The starting design is a 123-residue nanobody with no confidently predicted position on its target, a tautomerase.

Target sequence: MPSTLIEVRTRHDREVETGMIDAVHDALVAAFRIPEADKHIRLVVHEPERFAVPPTLTSPELYTLVIVDCFAGRSVDAKRRLYREITERLGAFAIPADHVTVIVRDIPTESWGIRAGQAACDVDLGFTVDV

Starting nanobody: EVQLVESGGGVVQPGRSLRLSCAASGFTSSLLGVHWVRQAPGKGLEWIGNIGSLDNTLYNPSLKSLVTISRDDSTNTLYLQMNSLRAEDTAIYYCARYVGLAGLGPFEHFGYWGKGTLVTVSS

Here is the predicted structure of the unmutated complex.
Amino acid sequence: MPSTLIEVRTRHDREVETGMIDAVHDALVAAFRIPEADKHIRLVVHEPERFAVPPTLTSPELYTLVIVDCFAGRSVDAKRRLYREITERLGAFAIPADHVTVIVRDIPTESWGIRAGQAACDVDLGFTVDV
Amino acid sequence: EVQLVESGGGVVQPGRSLRLSCAASGFTSSLLGVHWVRQAPGKGLEWIGNIGSLDNTLYNPSLKSLVTISRDDSTNTLYLQMNSLRAEDTAIYYCARYVGLAGLGPFEHFGYWGKGTLVTVSS
């Protein structure tokens, strides 16, 4: 159950936006070992003047921010793999690796409301988070 | 129905330029990750670059000064312009489309490949 937000400064074609969502999801499957069907990703397009980025970027319109909210407990190695996987897969859409920022927010299970209003710490999740 | 067809290969002298084409059919080429890749004789695959939805390009740093990728939306065709060709640029040149879900290798994300076009740089 990661919940992921992709934030961009420029609208892409629909196929690219779908491809970016799929690329980030595939990275989560590979690095965090989540089920393939556990897909919770939003993509938001900002107006460029409302999304400031470093002026030294070669292609600032391609800046891409990926924010991953996940259950706490994954290793630093899993997170390192996630950062690598996301940047490599987004490169398929010609997004430069140095224009991608990934933030992982470890959120304890008591701070997740799931399965009809239950705290995740009170539910049998059926899997382990420690990868 | 989904096809990628490369063309424009042949024998060319060192120092000359050559433009390769990749005609895509059965999908739009605009933004689902069609890339140029090459394989020199006896070597592994080498990624060249791609072009994105904003005509933005991403290149292999070792080839950046030698290549330009462009596209023509009206014909659904990608181009690879190569300049100042050297003998080491002799290779089969492929275009390949990203599909995702594959393993961790750099070329395992490509599910559709053309048959390639041979470029021989020879004096």

Every structure and binding outcome here comes from a prediction model, and none has been measured. Each design mutates the best design so far, and its mutations carry forward only where stated. Residues belong to the nanobody, whose binding loops are CDR1, CDR2 and CDR3, unless marked as the target's.

## Design 1: L32I

Q: L32 sits in CDR1, with no reliable contacts to go by. What does L32I do?

A: It is predicted to improve binding greatly, and is kept. The nanobody now has a defined position, with I32 against target V16 and F93. Isoleucine branches closer to the backbone than leucine, a shape that may fit this hydrophobic patch better.

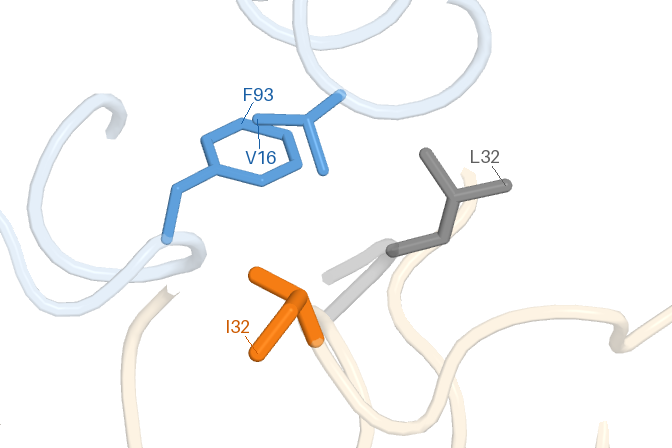
L32I beside target V16 and F93, with the old side chain overlaid in gray, the new one in orange and target residues in blue. These views use one predicted model apiece and draw its polar contacts as dashes; the discussion ignores those that don't recur across predictions.

## Design 2: N56F/Y98W

Q: N56 in CDR2 touches target L62 and hydrogen-bonds to the backbone of target A94. Y98 in CDR3 rests on target A92 and F93. How does N56F/Y98W fare?

A: Computed binding drops sharply, leaving no dependable pose. Phenylalanine cannot make asparagine's hydrogen bond, and tryptophan may be too large. Either could be responsible.

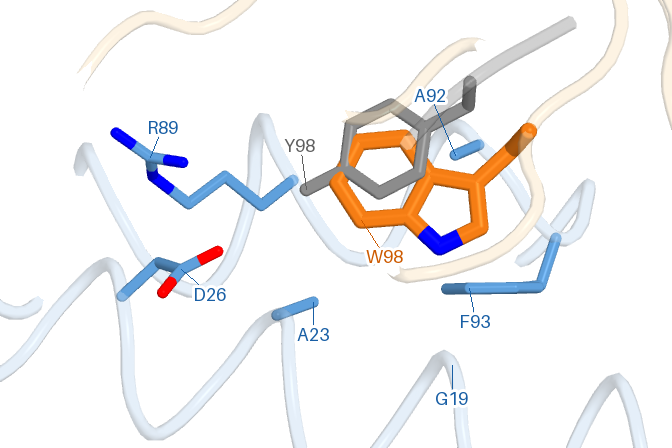
Y98W near target R89, A92 and F93.

## Design 3: Y98K/L101I

Q: Y98 lies against target A92 and F93, while L101, also in CDR3, touches target D26 and hydrogen-bonds to it through its own backbone. What about Y98K/L101I?

A: The pair is far inferior by the score, and the nanobody's placement becomes uncertain. Trading an aromatic ring for a charge on a hydrophobic surface is plausibly costly, though L101I may contribute.

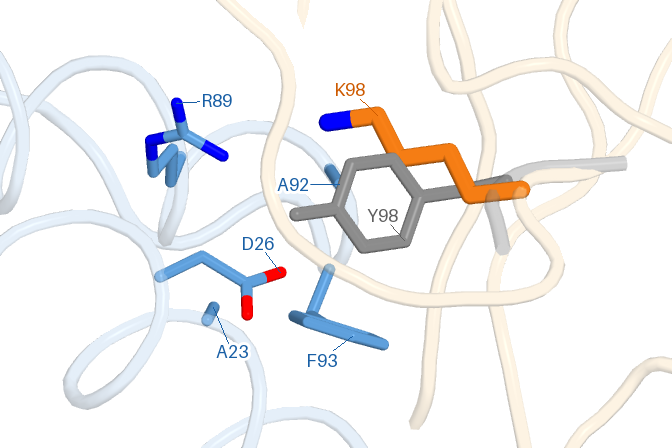
Y98K, overlaid on the earlier pose, near target A92 and F93.

## Design 4: L58M/G100K

Q: L58 in CDR2 contacts target G91 and A94, and G100 in CDR3 grazes target D26. What follows from L58M/G100K?

A: It is predicted to be very harmful, and no reliable complex emerges. Lysine may not fit where glycine does, or flexible methionine may sit less snugly than leucine.

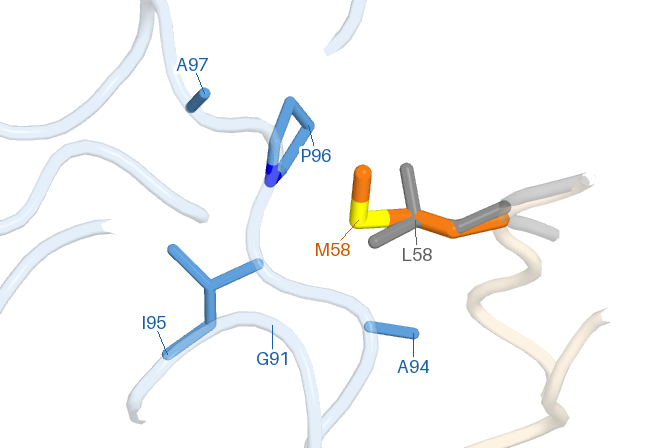
L58M, overlaid on the earlier pose, near target G91, A94 and P96.

## Design 5: S53L

Q: S53 in CDR2 hydrogen-bonds to target H12. How does S53L compare?

A: Computed binding goes down. L53 touches target H12, L62, F93 and I95 and forms a backbone-to-backbone hydrogen bond with that F93. Elsewhere, T28 gains a hydrogen bond to target E15, and L101 stops resting against target D26. The added contacts apparently do not repay what is lost, including serine's bond.

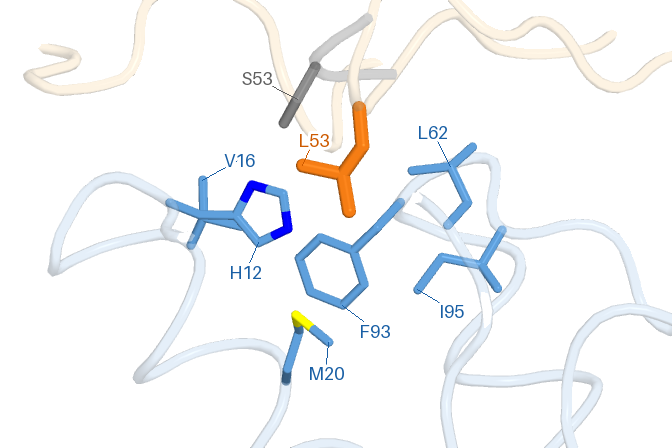
S53L among target H12, L62, F93 and I95.

## Design 6: L101K/H109E

Q: L101 meets target D26 through packing and a backbone hydrogen bond, and H109 in CDR3 brushes target R89. What does L101K/H109E do?

A: It is far superior by the score and becomes the best design so far. K101 only skims target D26 and R89, and E109 has no lasting contact, but T28 now rests on target E15 and S53 on target H12. The new charges may complement target D26 and R89 at a distance, though neither mutation can be credited alone.

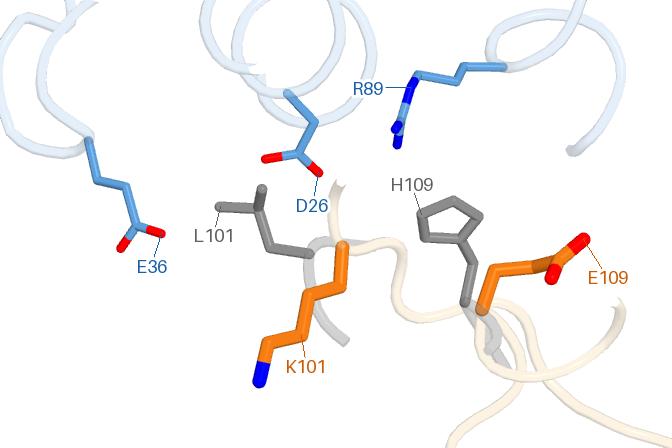
L101K/H109E with target D26, E36 and R89.

## Design 7: N56K/G103E

Q: N56 bridges target L62 and the backbone of target A94, while G103 in CDR3 just reaches target R89. How does N56K/G103E turn out?

A: It is predicted to impair binding severely, with no trustworthy pose. Losing asparagine's hydrogen bond or glycine's flexibility could explain this.

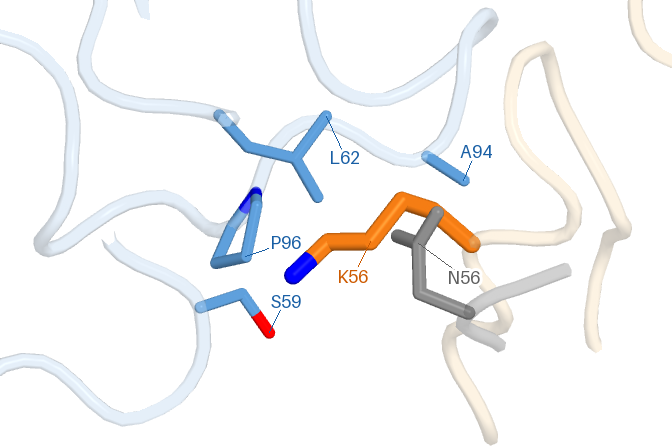
N56K, overlaid on the earlier pose, near target L62 and A94.

## Design 8: I32S

Q: I32 nestles against target V16 and F93. What happens with I32S?

A: This design is inferior by the score. S32 makes only glancing contact with target D13, V16, A92 and F93. A small polar side chain probably leaves the hydrophobic patch poorly covered.

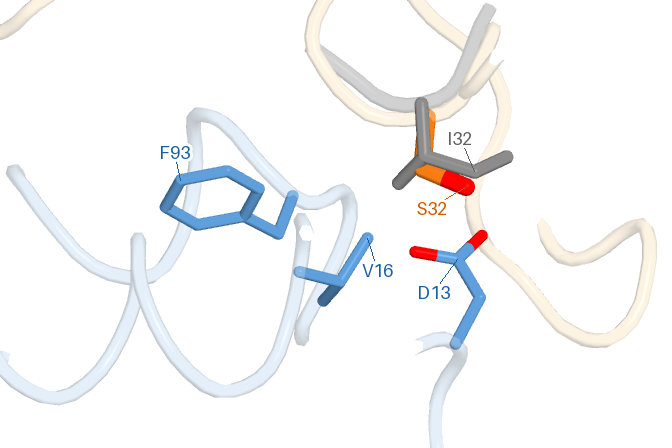
I32S beside target D13, V16 and F93.

## Design 9: S29V

Q: S29 in CDR1 has no consistent contact with the target. Does S29V matter?

A: Computed binding falls steeply, and the model cannot place the nanobody with confidence. Contacts do not explain this, although valine might alter the loop that carries I32.

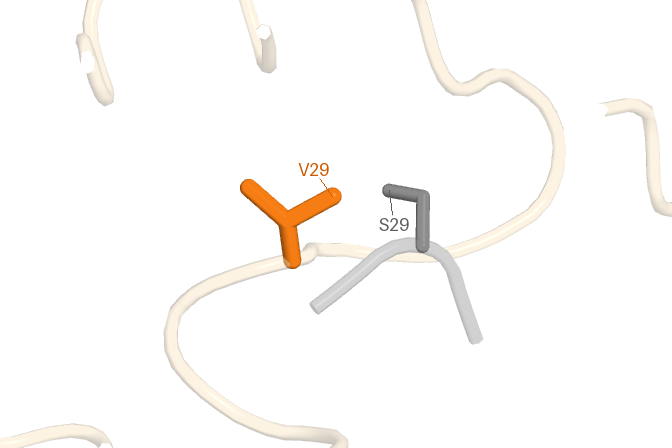
S29V, overlaid on the earlier pose, with no target residue close enough to draw.

## Design 10: G52P/S53G

Q: In CDR2, G52 lightly touches target F93 and A94, and S53 leans on target H12 and hydrogen-bonds to it. What comes of G52P/S53G?

A: The pair is predicted to be very harmful, and the pose is uncertain. Proline restricts the backbone while glycine loosens it and removes serine's hydroxyl, so the loop may lose both its shape and a bond.

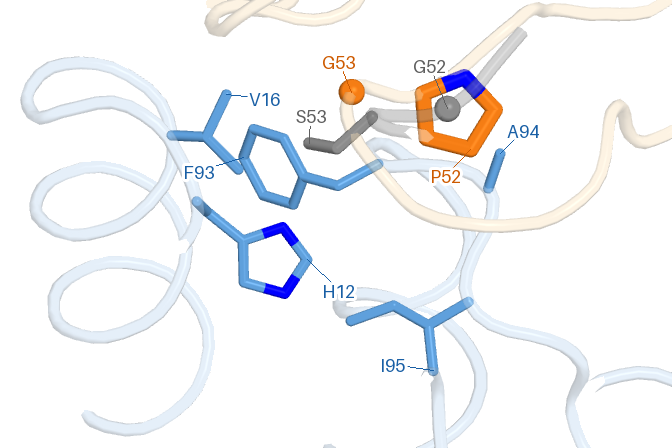
G52P/S53G, overlaid on the earlier pose, near target H12, F93 and A94.

## Design 11: K101W

Q: K101 lies just within reach of target D26 and R89. How does K101W fare?

A: By the score it is far inferior, with no dependable placement. A bulky, rigid ring probably suits these charged surroundings less well than flexible lysine.

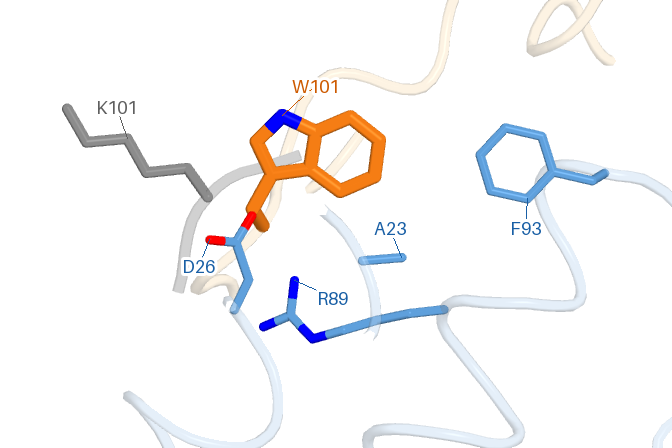
K101W near target A23, D26, R89 and F93.

## Design 12: G33Y/N50L

Q: G33 in CDR1 grazes target A92 and F93. N50 in CDR2 hydrogen-bonds to the backbone of target G91 and A92 and touches target A94. What does G33Y/N50L do?

A: Computed binding goes down sharply, and no convincing complex forms. Tyrosine may crowd the interface, and leucine cannot supply asparagine's bonds. Their effects cannot be separated here.

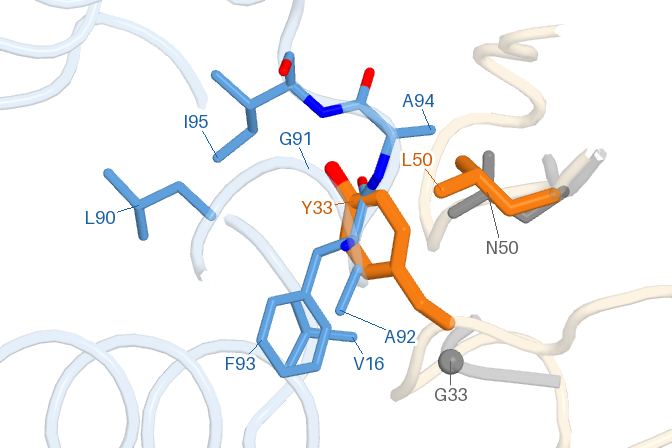
G33Y/N50L, overlaid on the earlier pose, near target G91, A92, F93 and A94.

## Design 13: K101R

Q: K101 makes only faint contact with target D26 and R89. What about K101R?

A: Predicted binding is essentially unchanged, so lysine stays. R101 skims the same residues, and the backbone of S29 gains a hydrogen bond to target E15. Either long, positively charged side chain seems acceptable here.

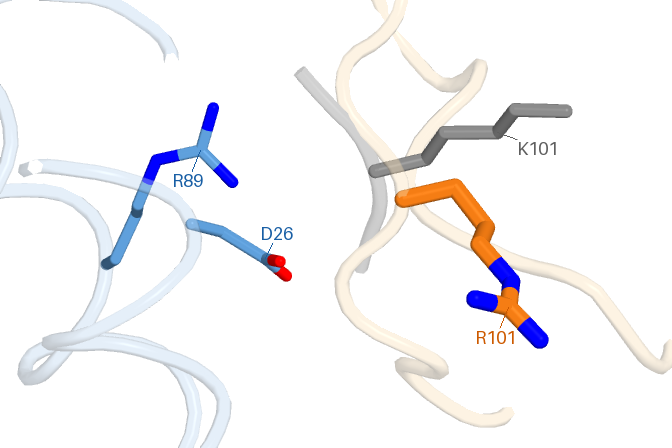
K101R beside target D26 and R89.

## Design 14: S53L/L54G

Q: S53 touches and hydrogen-bonds to target H12, and its neighbor L54 lies on target E61 and L62. How does S53L/L54G compare?

A: It is predicted to impair binding greatly. L53 contacts target H12 and L62 without the hydrogen bond, and G54 makes no stable contact. S53L alone costs less on an earlier design, which suggests that removing L54 adds to the damage.

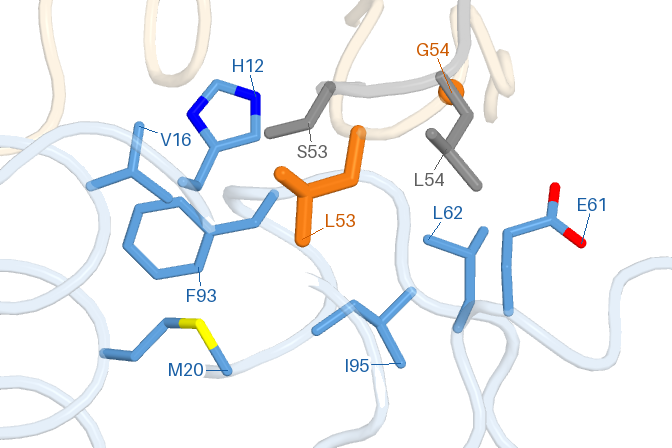
S53L/L54G near target H12, E61 and L62.

## Design 15: N56P

Q: N56 rests on target L62 and hydrogen-bonds to the backbone of target A94. What is the effect of N56P?

A: Computed binding drops steeply, leaving no reliable pose. Proline cannot donate that hydrogen bond and may also distort CDR2.

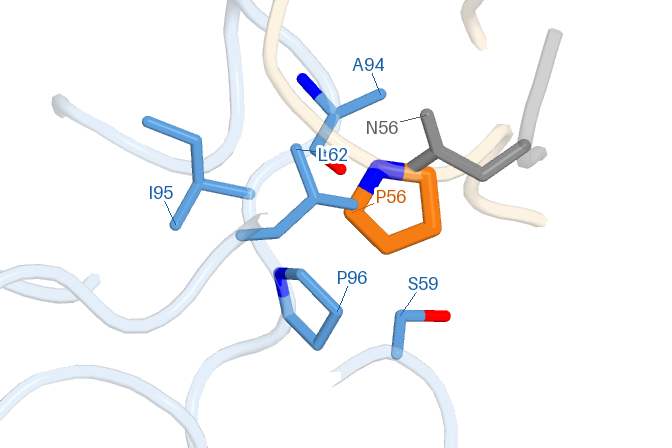
N56P, overlaid on the earlier pose, near target L62, A94 and P96.

## Design 16: N50H

Q: N50 hydrogen-bonds to the backbone of target G91 and A92 and sits against target A94. What happens with N50H?

A: The mutation is predicted to be very harmful, and the nanobody's position becomes unclear. Histidine can form hydrogen bonds too, but its larger ring probably cannot match asparagine's geometry.

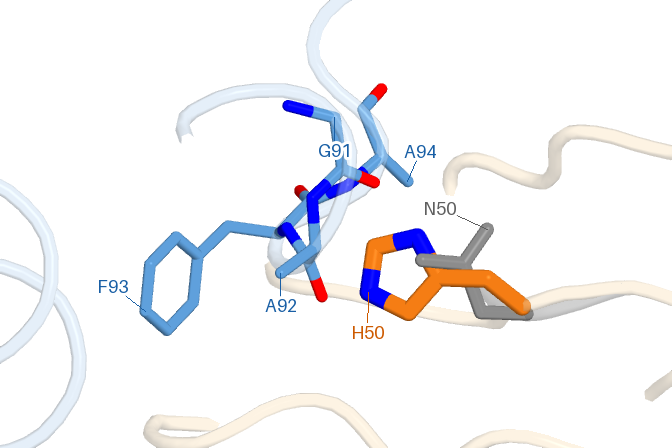
N50H, overlaid on the earlier pose, near target G91, A92 and A94.

## What the predictions favor

The best overall is design 6, carrying L32I/L101K/H109E. It is far superior to the start by the score, and its interface is predicted with moderate confidence.

Final nanobody: EVQLVESGGGVVQPGRSLRLSCAASGFTSSLIGVHWVRQAPGKGLEWIGNIGSLDNTLYNPSLKSLVTISRDDSTNTLYLQMNSLRAEDTAIYYCARYVGKAGLGPFEEFGYWGKGTLVTVSS

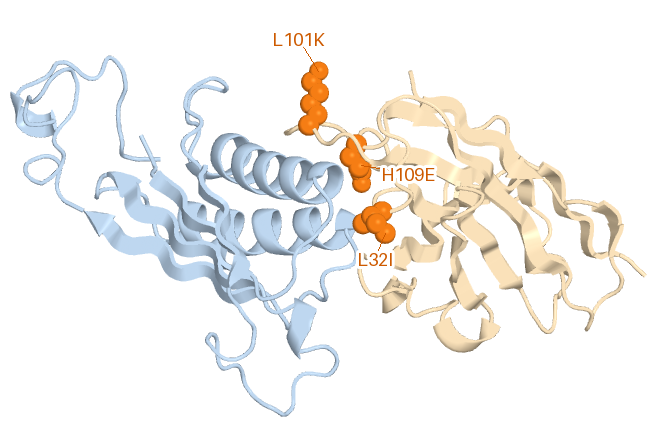
The final complex, with the target pale blue, the nanobody pale orange and the L32I/L101K/H109E side chains as orange spheres.

The predictions favor hydrophobic cover around target F93 and its neighbors: I32 on target V16 and F93, Y98 on target A92 and F93, and L58 on target G91, A94 and P96. L54 extends the interface to target E61 and L62, and T28 to target E15. Position 32 is the clearest case, with isoleucine preferred over both leucine and serine.

They also favor compact polar side chains that hydrogen-bond to the target: H35, N50 and N56 along its backbone from G91 to A94, and S53 at target H12. In CDR3, lysine and arginine serve about equally at 101, alongside E109, which is never tested alone.

The single changes to avoid are valine at 29, leucine or serine at 32, histidine at 50, leucine at 53, proline at 56 and tryptophan at 101. Replacing glycines 33, 52, 100 or 103 also looks risky, although that evidence comes only from paired mutations.